# Tuning a helical minibinder against MlrA

The target was MlrA, a helix-turn-helix transcriptional regulator from Escherichia coli.

Target sequence: MALYTIGEVALLCDINPVTLRAWQRRYGLLKPQRTDGGHRLFNDADIDRIREIKRWIDNGVQVSKVKMLLSNENVDVQNGWRDQQETLLTYLQSGNLHSLRTWIKERGQDYPAQTLTTHLFIPLRRRLQCQQPTLQALLAILDGVLINYIAICLASARKKQGKDALVVGWNIQDTTRLWLEGWIASQQGWRIDVLAHSLNQLRPELFEGRTLLVWCGENRTSAQQQQLTSWQEQGHDIFPLGI

The site spanned two parts of its chain. Near the N-terminus, nonpolar Leu11, Leu12 and Pro17 lay among charged Glu8, Asp14 and Arg21. The C-terminal part offered Trp190, Asp237, Phe239 and the loop around Gly242.

Starting 75-residue binder: MRLTPEERREFRRYLRRFIRAARRNPEIARYLEYLLDERGSRVYRLLFSSDPDVRAAFFREALREMKRLLRRYER

Computed backbone of the complex, before any changes:
């Protein structure tokens, strides 16, 4: 019977150890053995359970409801990602910023940043990106709340051991998306600071001593890719974010 | 050059064998520690990079090396 450390499980299941700890501590979804030193050990049944939880979470099931699904009860899943997008929109339309911030914080505690970014925030933000004054105002509110929440998360993450990195946009317009990418990177072991403005001319020599994580938008150009490769060959500690 | 579902299944199968073998073999254990470095590892950062081609290349190289070490250990 094989036993695995949390790091081994993270690699086997492609899941951040922080998320695994939250599933065990907050929701009791996992019951690993512990060593005398308090380290978690997982068996093969735990691995299968983690994969099943991941499938439900990827389909938008609330973490709080997954325990019933794992007990093999016939429960119709009511809360897909579309429903969570509509809930967020409802909070935006209400104008109650306290409730909106609380709801976003709860999502951030329950899901990885990449999951929320991909399935909740990017899709809803796209629906709000319209030349209509009401939608522009809702997007501005959402973006403000998101950046504030992410800044708190990044500050908390910087209290832990990790490698320091600067996240910078290169020829991008979407500042909120830059913060979302920084948030994702912070859950990959980086201690992140996000630069406030996109740069049109990136000069890695100005940032020596720090790793530079560069977001070029959804589609890097061939010229940007060639320049990144050239900087890496010159020995600069610079890497692209995103696709 | 994204990983196929088949490649991911194969990687998981070999990784399980590799972890088990690491309990008894120091050379395998050293490579496993290299793969598992959560902080500061250049390989770990590339594994979680947003660039899927870089991730796929690392997975394929790791799989090849795991296979090589397992063959040596199992003889």

All structures and binding outcomes here were computational estimates, and none was measured. Each variant was built on the best design so far, the incumbent, and compared with it.

## 1. R16E

This substitution reversed the charge of binder Arg16 in helix 1. The starting design had no reliable pose, so its contacts were unknown. The predicted interface after R16E was plausibly as stable as before. The pose stayed uncertain, and the starting design remained the incumbent.

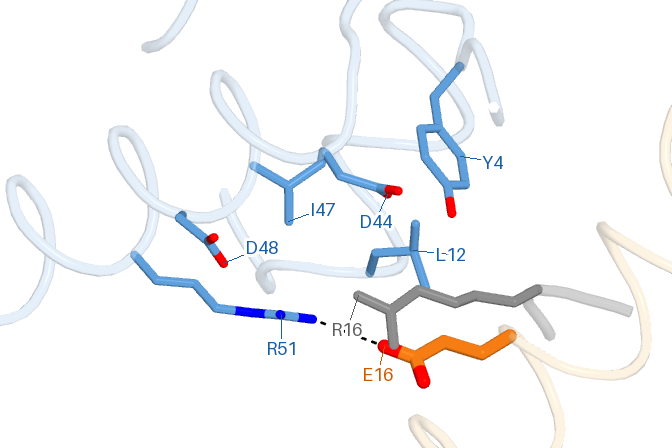
R16E near target Tyr4, Asp44 and Arg51, with the old side chain gray, the new one orange and target residues blue. Here and below, any dashes link polar atoms that lie close in one sampled model; the text goes by what most predictions agree on, which may be fewer bonds.

## 2. S50Q

Binder Ser50, a loop residue with no assignable partner, became a longer glutamine. Carrying S50Q, the binder was expected to attach about as firmly as before. It still had no well-defined placement to interpret, and serine stayed.

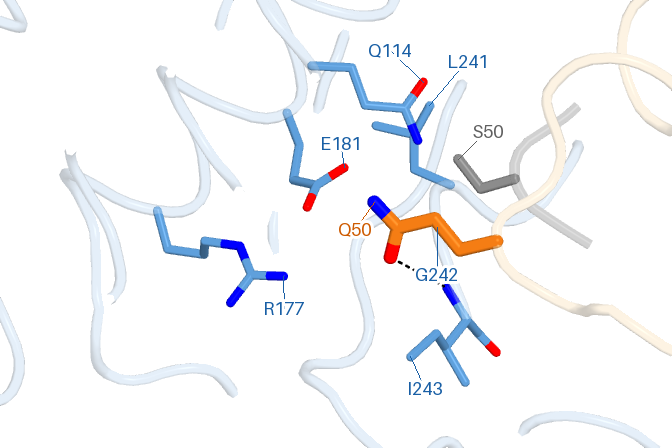
S50Q near target Glu181, Leu241 and Gly242.

## 3. R23Y

Tyrosine replaced binder Arg23 in helix 1, whose contacts were likewise unknown. The prediction was probably a poorer binder than the incumbent. With neither design docked convincingly, contacts could not explain why. Arginine was retained.

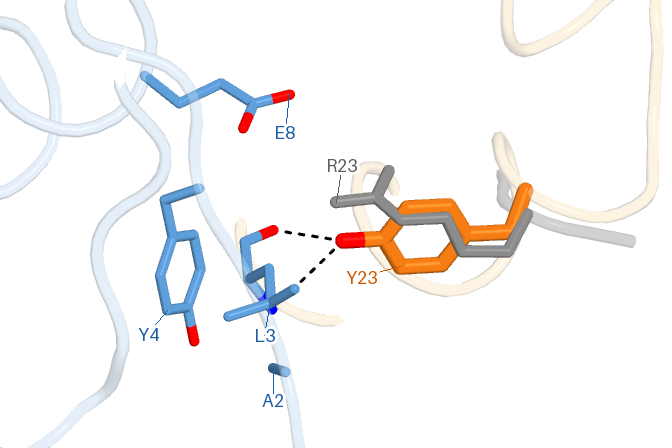
R23Y near target Leu3, Tyr4 and Glu8.

## 4. F59K

In helix 4, binder Phe59, also without a known partner, became lysine. The modelled interface after F59K was plausibly far more stable, and this variant became the incumbent. A defined pose emerged, with Lys59 forming a salt bridge to target Asp14. That charge pair may have fixed the binder's orientation, although removing the bulky ring could also have helped.

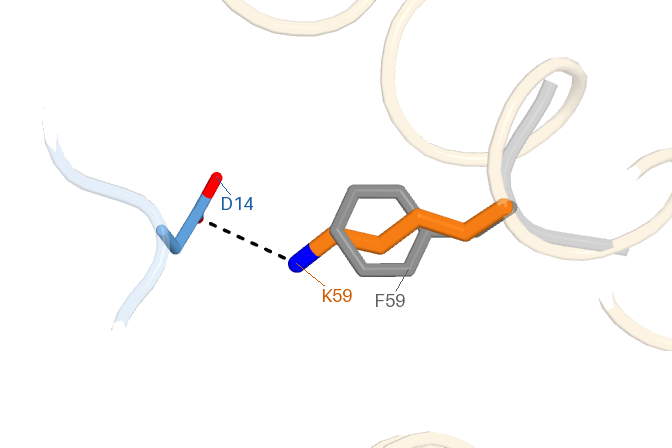
F59K beside target Asp14, with the old binder laid onto the new pose.

## 5. P52K

Lysine replaced binder Pro52 in helix 4, which had no persistent contact with the target. Carrying P52K, the binder was predicted to attach slightly more firmly, and the substitution was kept. Lys52 found no lasting partner either, so direct contacts did not account for the gain.

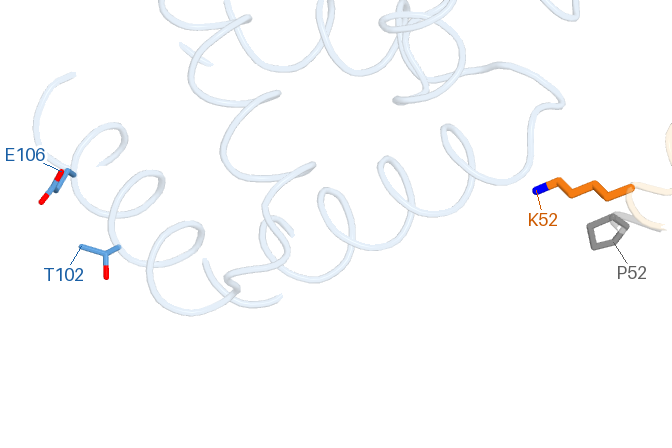
P52K with target Thr102 and Glu106.

## 6. E38G

Binder Glu38, a loop residue salt-bridged to target Arg21, became glycine. E38G likely made a poorer binder in the prediction and was dropped.

Gly38 held no contact. Elsewhere, binder Arg16 gained packing against target Leu12, while binder Phe11, Phe48 and Arg55 lost contacts with target Leu11, Pro17 and Asp14, respectively. Removing the Arg21 bridge probably released an anchor, and glycine may have loosened the loop further.

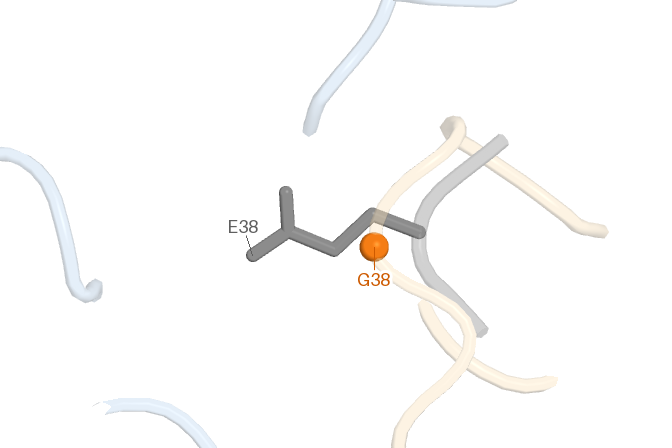
E38G, with the old binder superimposed on the new pose.

## 7. R23N

Asparagine replaced binder Arg23 in helix 1, which now hydrogen-bonded to the backbone of target Leu3 and paired with target Glu8. The computed interface after R23N was plausibly far less stable, so arginine stayed.

Asn23 made neither interaction, and new contacts, including a bridge from binder Arg42 to target Asp237, did not compensate. The short, neutral amide presumably lacked the necessary reach and charge. The probable setback with tyrosine also fit a need for positive charge here.

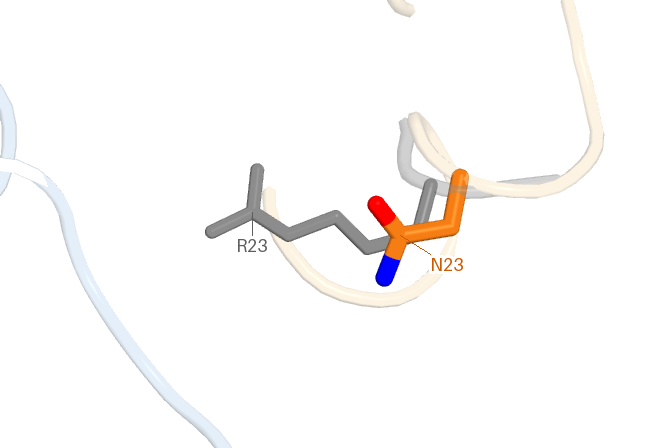
R23N, with the old binder laid onto the new pose.

## 8. L36T

Binder Leu36 in helix 2, resting against target Gly7, Glu8 and Leu11, became threonine. Carrying L36T, the binder was expected to attach more firmly, and it became the incumbent.

Thr36 still met target Gly7 and Glu8 but no longer Leu11. Glycine leaves a helix's backbone exposed, so a smaller, partly polar neighbor may have fitted better there. The three peripheral contacts lost with E38G vanished here too, suggesting they were dispensable.

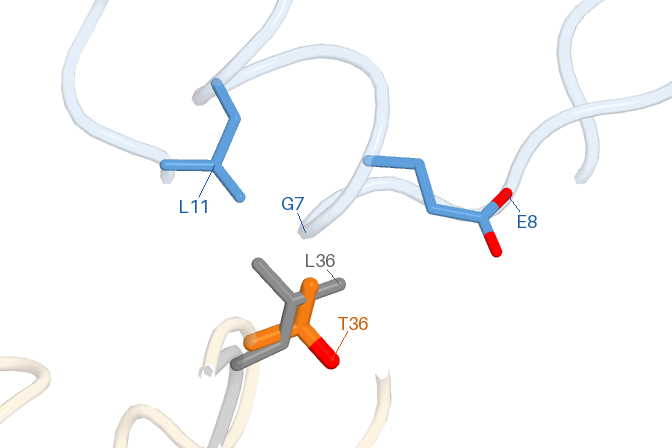
L36T against target Gly7, Glu8 and Leu11, with the old binder overlaid on the new pose.

## 9. L47F

Binder Leu47 in helix 3, which made no consistent target contact, became phenylalanine. The modelled result was likely a poorer binder than the incumbent, and leucine was retained.

Phe47 reached target Leu11, but binder Phe48 lost its packing against target Ala10 and Leu11, and binder Tyr44 left target Pro17. The added ring apparently won its contact by displacing useful neighbors.

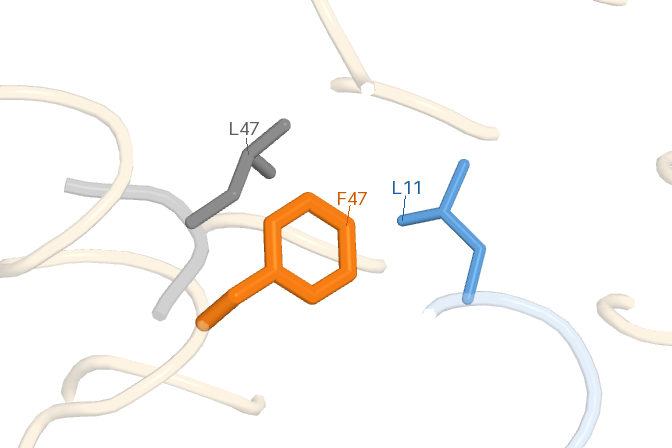
L47F beside target Leu11.

## 10. Y44F

This substitution removed the hydroxyl from binder Tyr44 in helix 3, which lay against target Pro17. The predicted interface after Y44F was plausibly less stable, so the incumbent stood.

Phe44 still touched Pro17, and binder Phe48 and Ser50 even gained contacts. The contacts therefore did not explain the decline, though a partly polar ring may have suited this environment better.

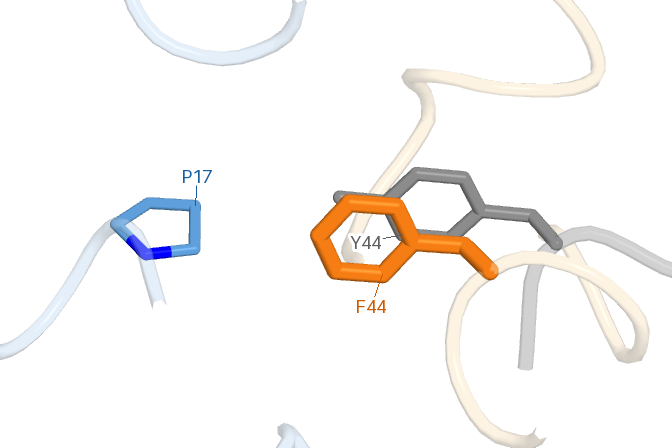
Y44F beside target Pro17.

## 11. S50D

Aspartate replaced binder Ser50, which in the docked loop hydrogen-bonded to the backbone of target Gly242. Carrying S50D, the binder was predicted to attach less firmly, and the variant was discarded.

Asp50 had no stable partner. The pose shifted, and binder Arg16 lost its links to target Tyr4 and Asp44. Unlike serine, a charged aspartate side chain cannot donate a hydrogen bond, which may have unseated the loop. The neutral S50Q result said little about this, since it preceded any defined pose.

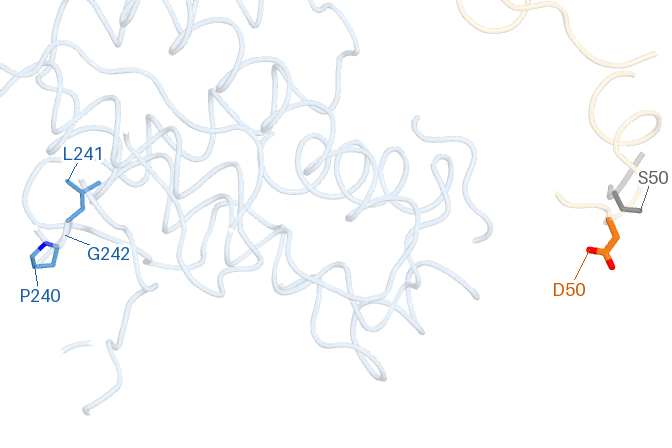
S50D near target Pro240, Leu241 and Gly242.

## 12. M1S

Binder Met1, in the N-terminal loop and without a regular target contact, became serine. M1S was computed to give a likely slightly better binder and was carried forward. Ser1 did not engage the target either, leaving the small gain unexplained.

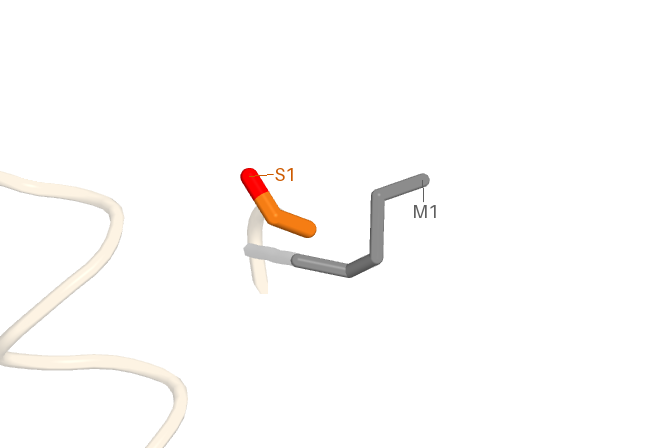
M1S at the binder's N-terminus.

## 13. Y44F

Binder Tyr44 in helix 3, still against target Pro17, became phenylalanine, this time in the design carrying M1S. The modelled interface was again plausibly less stable, and tyrosine stayed.

Phe44 touched both Leu11 and Pro17 of the target, but binder Ile19 lost target Leu12 and binder Arg23 lost its bond to target Leu3. The repeated decline suggested that the hydroxyl mattered, although no partner for it was identified.

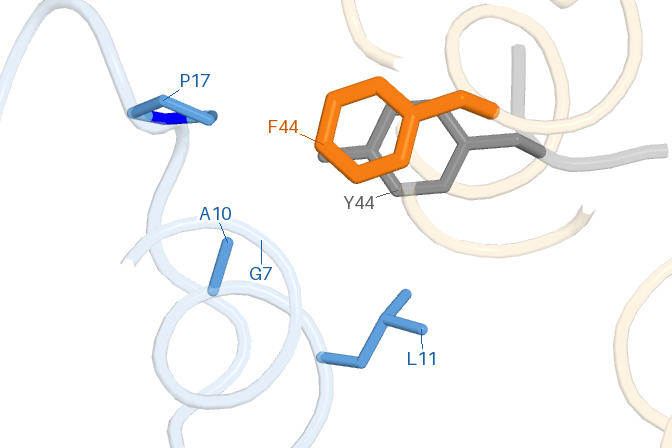
Y44F among target Gly7, Ala10, Leu11 and Pro17.

## 14. R42W

Tryptophan replaced binder Arg42 in helix 3, which bridged to target Asp237 and leaned on target Phe239. Carrying R42W, the binder was expected to attach less firmly, and the substitution was rejected.

Trp42 kept neither contact, although binder Ser41 and Tyr44 gained packing elsewhere. Arginine's flexible, charged side chain probably served the acid and the aromatic ring together in a way that a rigid indole could not.

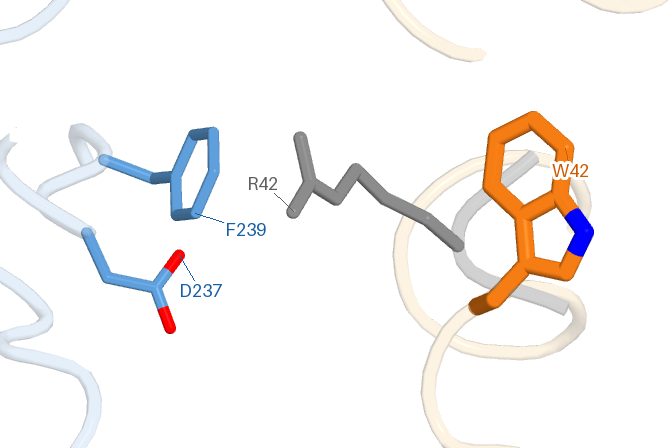
R42W near target Asp237 and Phe239.

## 15. L46K

Binder Leu46 in helix 3, nestled against target Phe239, became lysine. In predicted binding, L46K was likely on par with the incumbent, and it was not adopted.

Lys46 only grazed target Gln232. However, binder Arg45 took up packing against Phe239, and binder Ser50 and Lys52 gained backbone hydrogen bonds to target Gly242 and Ile243, perhaps offsetting the loss.

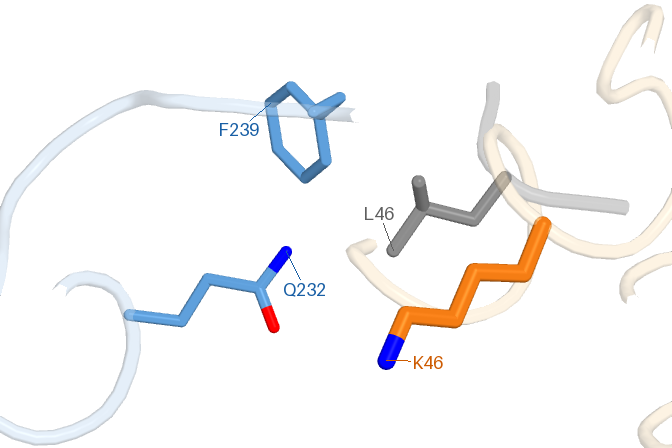
L46K near target Gln232 and Phe239.

## The final design and what MlrA favored

The best design was variant 12, combining F59K, P52K, L36T and M1S. Its predicted binding was far better than the starting design's, with moderate confidence in the interface.

Final sequence: SRLTPEERREFRRYLRRFIRAARRNPEIARYLEYLTDERGSRVYRLLFSSDKDVRAAFKREALREMKRLLRRYER

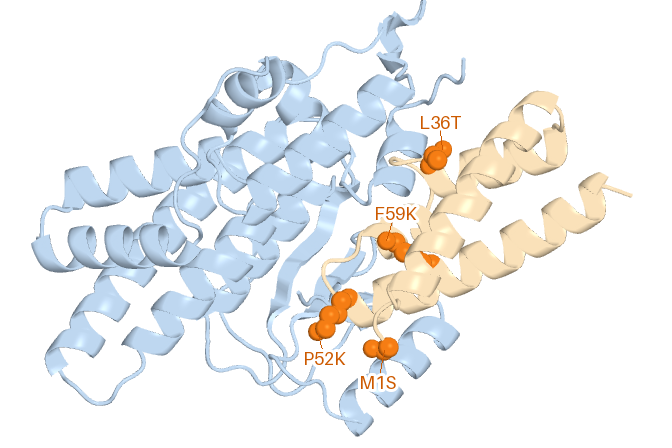
The final complex, with the target pale blue, the binder pale orange and side chains changed from the start as orange spheres.

The predictions favored long, complementary charged side chains: binder Lys59 for target Asp14, Arg23 for Glu8, Glu38 for Arg21 and Arg42 for Asp237. Positions 59 and 23 produced the largest effects. Binder Arg16 and Asp51 added bridges to target Asp44 and Arg220.

Nonpolar binder Leu15, Ile19 and Phe48 covered the target's Leu11 and Leu12 patch, though none was varied. Elsewhere on the binder, the predictions preferred compact threonine at 36, tyrosine at 44 against target Pro17, and hydrogen-bonding serine at 50 beside target Gly242. Position 46 tolerated lysine.

They disfavored removing the binder's charges at 23, 38 or 42, adding a ring at 47, losing the hydroxyl at 44, or placing aspartate at 50, even when new contacts appeared elsewhere.